The binder covered a largely helical surface of a MarR family DNA-binding transcriptional regulator from Catenuloplanes, where nonpolar patches lay among numerous arginines. All structures and effects on binding described here were computed, and none has been tested by experiment.

Target sequence: MTSADEISDTLGHLHQVLRRAATRRDGERLPDAQVEVLRLVERQPGIRVRDAAEALRTAPNTVSTLVGDLANAGLIARERSPENRREVRLTLTDEARRRIDAYQLRRRALVADALDRLGDDARDRIAAAVPDLRRLVQLLTDGPRHGRAADSRGERAANPQEERVASPREERAASPQRETAMPPRGTGTAP

Starting binder sequence: QPSFFSDEDFERLFRQLEEAAREGNSPDSLAKIIQLLAFLFHAVQARRRGRPFSAEDLFAYFPL

Here is the predicted structure of the unmutated complex.
């Protein structure tokens, strides 16, 4: 029983509990493609449909249809540029923001209530551990390195080209598709 | 489509985590930090195993 196993199990369980508390509103589920558009607009308010299509690697007509569906659902607003009336910019509506806030508040309230029940001493110990937990997650994000554990975030920002190329190559070579490349072999050649 | 969660998304979440940490130890600030850590840990594990993120996973922490 190692502390690494105990930490991993605890964080995994915490994720599952918080996920259950936040989801399972079947009437509120959106298709994945619509959610991707909403996330993009949330991060880049005022983004144009053409730029959204490029960011999503999706045909402009497909993005326009997704935006239309989201606008009909009251989640995205279209605004015309004063400088160019043919230029349409996308923003989230108040209803979309209320949904984001409600889900976040629900999960946050559950954690805050549990922290209050733990008591001040336990809460203070958890808070004191946050910087180390933040660093731990950063190290897991960066993966193993051949040298010292330098701040790879700063290194990526300063000289990202080689790191980006290596990361996609490594992910592709070690992808689950390569390890699970064979579907069930019970199916011979199809006619 | 590949992952819904990019390197920029990770950097954005780490910035949010850092900002929440600067807000102090209020129950609300700590709860926000814990949510972000739990999601980041899950996201790192999913990436390491080569599993794609779904919109439902992202919806659990950044719902719309």
């Amino acid at each position: 029983m190692t502390s690494a196993d105990e930490i991993s199990d605890t964080l995994g369980h915490l994720h599952q509990v918080l996920r259950r508390a936040a989801t399972r509103r079947d009437g509120e589920r959106l298709p994945d493609a619509q959610v991707e558009v909403l996330r993009l607009v949330e991060r880049q308010p005022g983004i144009r449909v053409r730029d959204a299509a490029e960011a999503l690697r999706t045909a402009p007509n497909t993005v326009s249809t997704l935006v239309g569906d989201l606008a009909n659902a009251g989640l995205i607003a279209r605004e015309r540029s004063p400088e160019n009336r043919r230029e349409v910019r996308l923003t989230l509506t108040d209803e979309a923001r209320r949904r984001i806030d409600a889900y976040q508040l629900r999960r946050r309230a559950l954690v805050a209530d549990a922290l209050d029940r733990l008591g001040d001493d336990a809460r203070d110990r958890i808070a004191a551990a946050v910087p180390d937990l933040r660093r731990l997650v950063q190290l897991l994000t960066d993966g193993p390195r051949h040298g010292r554990a330098a701040d790879s975030r700063g290194e990526r920002a300063a000289n990202p080209q080689e790191e980006r190329v290596a990361s996609p190559r490594e992910e592709r070579a070690a992808s689950p598709q390569r390890e699970t490349a064979m579907p069930p072999r019970g199916t011979g050649t199809a006619p | 489509q590949p992952s819904f969660f990019s390197d920029e998304d990770f950097e954005r979440l780490f910035r949010q985590l850092e900002e929440a940490a600067r807000e102090g130890n209020s129950p609300d600030s700590l709860a926000k930090i814990i949510q972000l850590l739990a999601f980041l840990f899950h996201a790192v594990q999913a990436r390491r195993r080569g599993r794609p993120f779904s919109a439902e996973d992202l919806f659990a922490y950044f719902p719309l």

The starting design was a 64-residue, three-helix minibinder. Its second helix lay along the target from Val111 to Leu140, its first approached Arg134 and Val137, and its third reached Arg29, Val35 and Arg39. Every change below refers to a binder residue.

The first candidate, L17F/V44L, scored below the starting design. In helix 1, Phe17 kept the contact with target Arg134 and added Val137. In helix 2, however, Leu44 only grazed target Leu140, whereas valine had rested against both Leu140 and Thr141. The longer side chain may have fitted poorly, although the two changes were not separated.

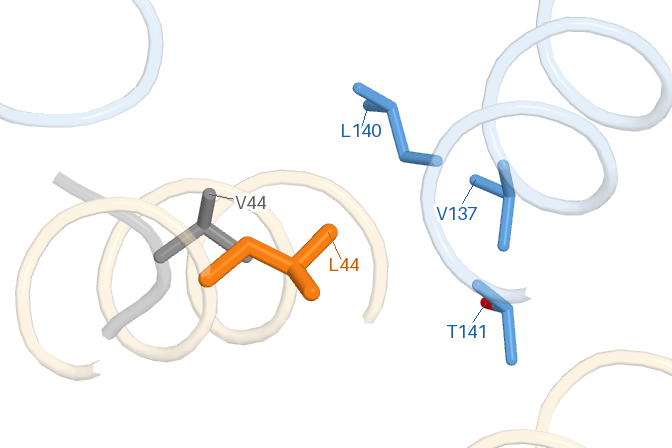
V44L beside target Val137, Leu140 and Thr141, with the old side chain in gray, the new one in orange and target residues in blue. Dashes in these pictures mark polar contacts in a single prediction; only those that persist from model to model count as bonds in the text.

With A38S, in helix 2, the modelled interface improved, and the change was carried forward. Serine touched target Leu14 and His15 just as alanine had, so its own contacts did not explain the gain. The binder shifted, however, bringing its Phe41 against target Leu136 and Val137 and letting its Gln45 hydrogen-bond to target Ser8.

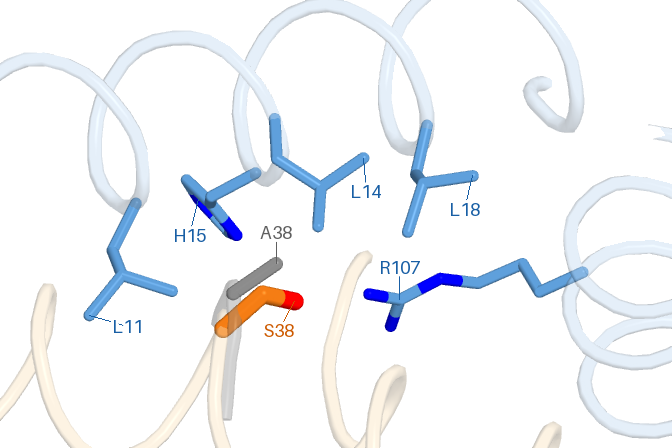
A38S with target Leu11, Leu14, His15 and Leu18.

The next candidate, L58D, scored far below the best design so far. Leu58 in helix 3 had lain against target Arg39, which the shorter aspartate scarcely reached. An arginine offers a hydrocarbon stem as well as a charge, and in this pose the nonpolar contact was apparently lost without a salt bridge to replace it.

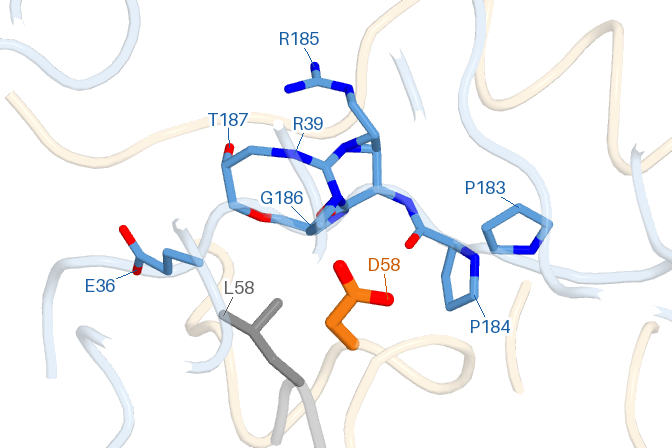
L58D near target Glu36 and Arg39.

D9E, in helix 1, caused the modelled interface to deteriorate. The charge was conserved, but the salt bridge moved from target Arg43 to Arg39 as the binder shifted. The extra methylene may have suited this site less well, though the contacts gave no clear cause.

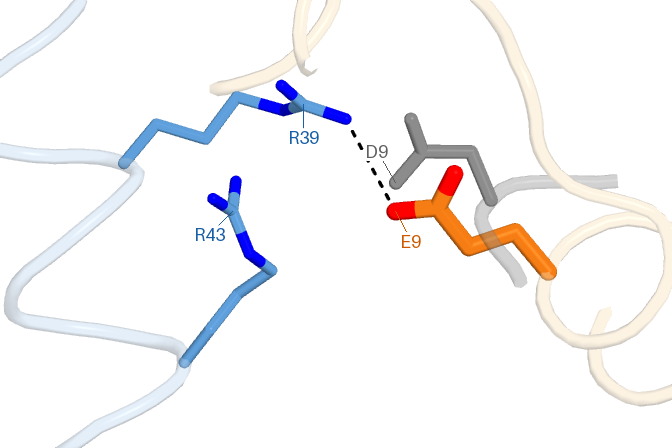
D9E with target Arg39 and Arg43.

The combination D9E/I34L scored far below the best design so far. This time Glu9 kept the bridge to target Arg43. In helix 2, Ile34 had touched target Val111 and Ile126, whereas leucine met Leu115 instead. Since D9E alone had cost less, the differently branched side chain at position 34 probably added to the loss.

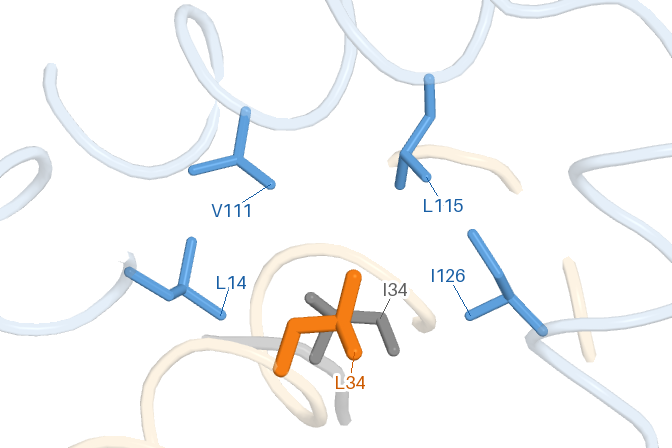
I34L among target Leu14, Val111, Leu115 and Ile126.

When R49M was introduced in helix 2, the modelled interface deteriorated. Arg49 had only brushed Ala174 in the target's tail, and methionine found no stable partner. The binder shifted, but these marginal contacts did not account for the result.

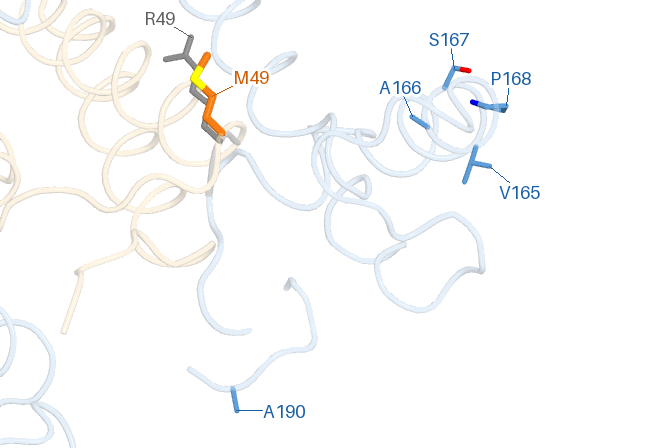
R49M near target Val165, Ala166, Ser167 and Pro168.

Q1P/A21I/L64A scored above the best design so far and replaced it. Position 1 had no lasting target contact with either residue. In helix 1, Ile21 met target Val130, a good nonpolar match, where alanine had touched Arg134. At the C terminus, Ala64 gave up leucine's contacts with target Leu30, Leu38 and Ile100. In the shifted pose, binder Glu56 also formed a salt bridge with target Arg29. The gain could not be assigned to any one change.

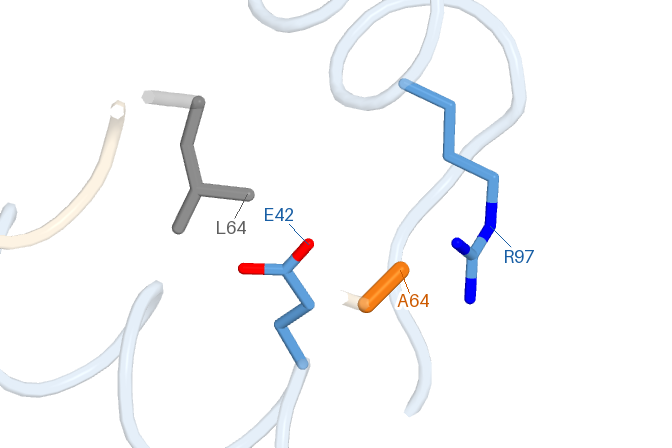
L64A near target Glu42 and Arg97, with the old binder overlaid on the new pose.

Adding Q35I/A60M improved the modelled interface, and both changes were kept. In helix 2, Gln35 had contacted target Arg108, while isoleucine spanned Arg107, Arg108 and Val111. In helix 3, Ala60 had touched target Tyr103 and made a backbone hydrogen bond to Gln104. Methionine lost that bond but reached His15 and Arg107 as well as Tyr103. Together, the changes plausibly covered more of the target's rings and arginine stems with nonpolar atoms.

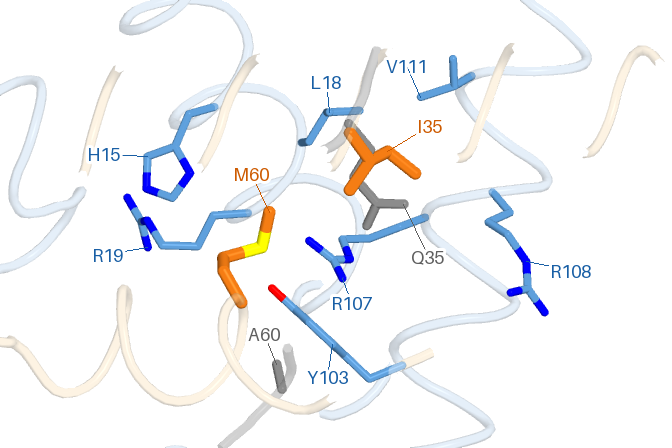
Q35I and A60M with target His15, Tyr103, Arg107, Arg108 and Val111, with the old binder overlaid on the new pose.

F4Y/F10Y/F59K scored far below the best design so far. Position 4, in the N-terminal loop, remained peripheral, and Tyr10 in helix 1 lost phenylalanine's contact with target Thr141. In helix 3, Phe59 had rested on target Tyr103. Lysine instead formed a salt bridge with target Asp32 while lying close to the like-charged Arg29. The new ion pair apparently did not make up for the lost aromatic contacts.

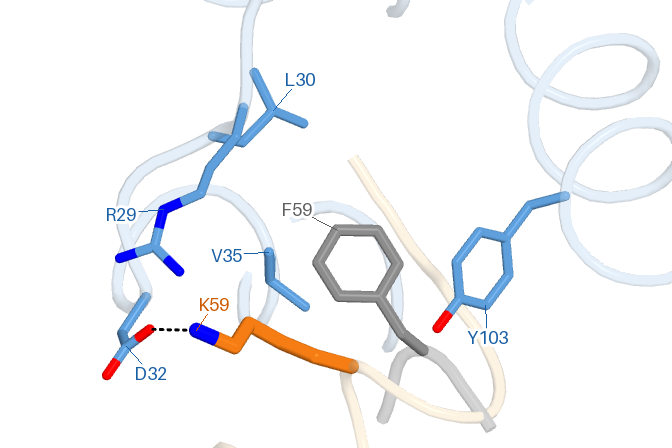
F59K with target Arg29, Asp32, Val35 and Tyr103.

The modelled interface deteriorated sharply with P1V/L17V/M60I. Position 1 lost only faint contacts, and Val17 still touched target Arg134, as leucine had. Ile60 retained target Tyr103 and made a backbone hydrogen bond to Arg107, but gave up methionine's side-chain contacts with His15 and Arg107. A shorter, branched residue may have been unable to bridge this site, although the other changes could have contributed.

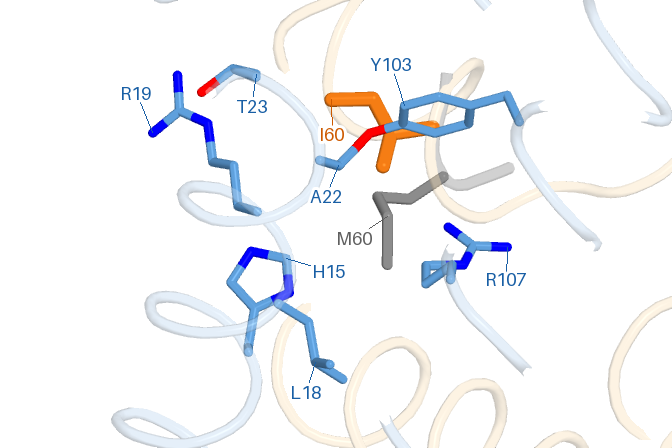
M60I with target His15, Tyr103 and Arg107.

F41I/R51D/A64D also scored far below the best design so far. The ring of Phe41, in helix 2, had filled a nonpolar patch formed by target Ile7, Leu11, Leu136, Val137 and Leu140, and isoleucine reached only Leu11 and Val137. Loop position 51 stayed clear of the target, while position 64 exchanged target Gln104 for Thr23. Underfilling of the patch was the likeliest cause, but it was not tested alone.

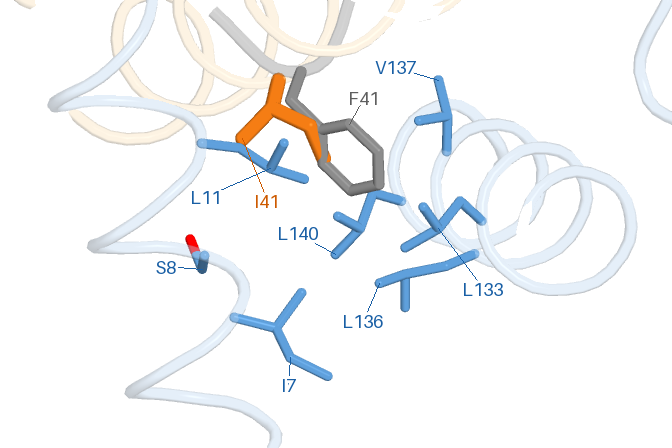
F41I among target Ile7, Leu11, Leu136, Val137 and Leu140.

For P27L/A31E/E56K, the score fell far below that of the best design so far. The binder could not be placed reliably, so only the earlier contacts could be interpreted. In helix 2, Pro27 had skimmed target Ala112 and Leu115, and Ala31 had sat against Val111 and Ala112, an unpromising setting for a larger, charged residue. In helix 3, Glu56 had lain against target Arg19 and paired with Arg29, both of which would be expected to repel lysine.

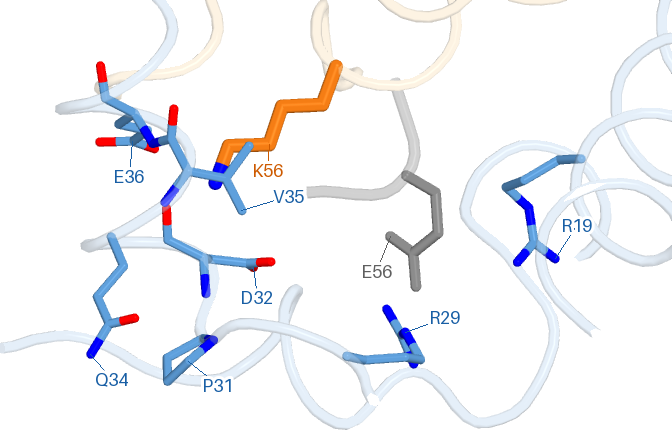
E56K near target Arg19, Arg29 and Asp32, with the variant overlaid on the earlier design's pose.

D28E/F59E brought a large deterioration of the modelled interface. Asp28 in helix 2 had formed a salt bridge with target Arg108, but glutamate made no persistent contact. Glu59 left target Tyr103 and only approached Arg29 and Leu30. Both charged replacements of Phe59 thus lost the ring contact, suggesting a preference for an aromatic residue, though neither was made alone.

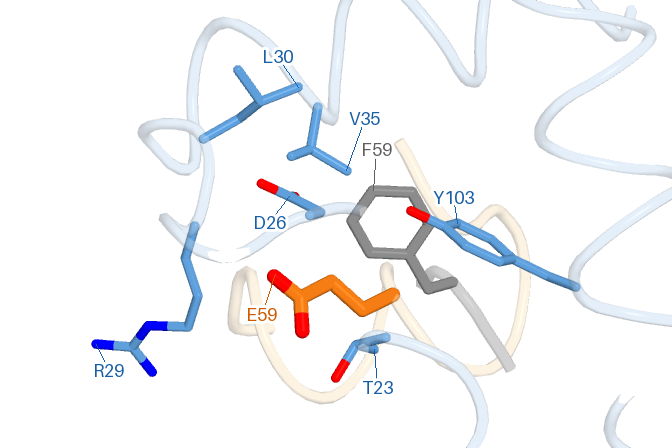
F59E with target Arg29, Leu30 and Tyr103.

The candidate F4Q/H42N/A55S scored below the best design so far. Position 4 stayed at the margin, and Asn42 in helix 2 touched target His15 as histidine had. In helix 3, Ser55 kept target Val35 but traded alanine's backbone hydrogen bond with Asp32 for a hydrogen bond to Glu36. As the pose shifted, binder Phe41 lost target Ile7 and Leu136, which may have outweighed the new polar contact.

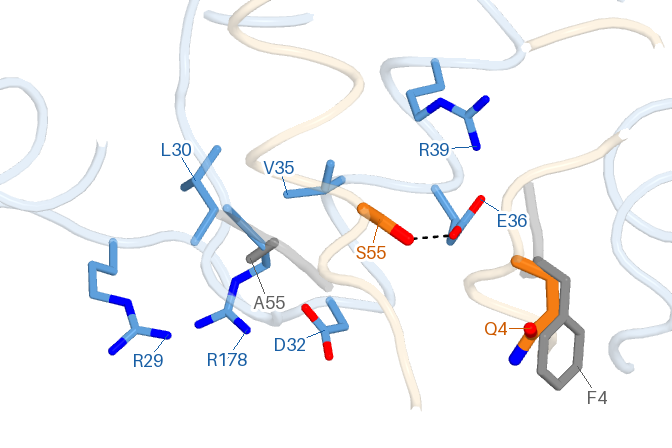
A55S and F4Q with target Asp32, Val35, Glu36 and Arg39.

R51Y/E56H/L58D left the score essentially unchanged and was not adopted. Tyr51, like the arginine before it, stayed off the target. His56 gave up the salt bridge to target Arg29 but hydrogen-bonded to Arg29, Asp32 and the Leu30 backbone. Asp58 lost leucine's contact with target Val35 but, unlike in the earlier L58D candidate, formed a salt bridge with Arg39. The cost of aspartate here therefore seemed to depend on the pose and on neighboring residues.

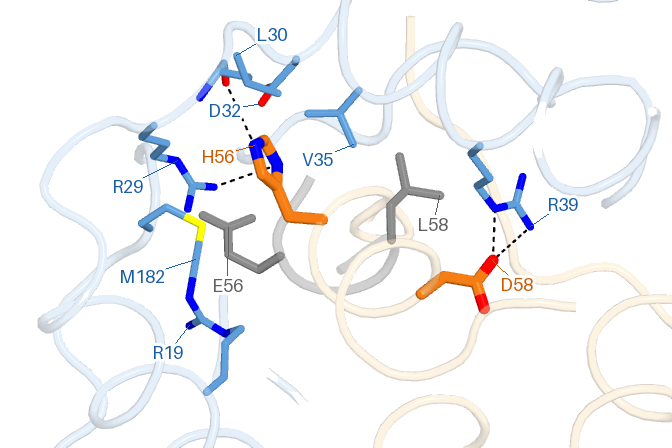
E56H and L58D with target Arg29, Leu30, Asp32, Val35 and Arg39.

The best design overall was the eighth candidate, which carried Q1P/A21I/Q35I/A38S/A60M/L64A. It scored far above the starting design, and its interface was predicted with confidence.

Final binder sequence: PPSFFSDEDFERLFRQLEEAIREGNSPDSLAKIIILLSFLFHAVQARRRGRPFSAEDLFMYFPA

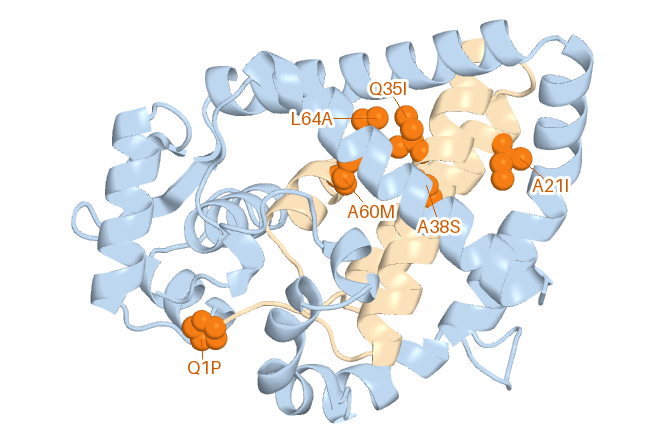
The final complex, with the target in pale blue, the binder in pale orange and side chains that differ from the start as orange spheres.

Against this target, the predictions favored a closely fitted, mainly nonpolar interface centered on binder helix 2. It used a large aromatic ring at position 41 for the patch around target Leu11 and Leu136, branched residues at 34, 35 and 44, a small residue at 31, and serine at 38 beside target Leu14 and His15. Isoleucine at 21 suited target Val130, while phenylalanine at 59 and the long, flexible methionine at 60 covered target Tyr103. Of these positions, only 38 was changed in isolation.

Around this core, the predictions favored aspartate at binder positions 9 and 28 and glutamate or possibly histidine at 56, all facing target arginines. Leucine was the more dependable choice at 58 unless an acid could pair with target Arg39. They argued against shrinking Phe41 or Met60, placing charge at 31 or 59, and bringing lysine close to target Arg29. Even conservative swaps, such as aspartate to glutamate or isoleucine to leucine, could lower predicted binding.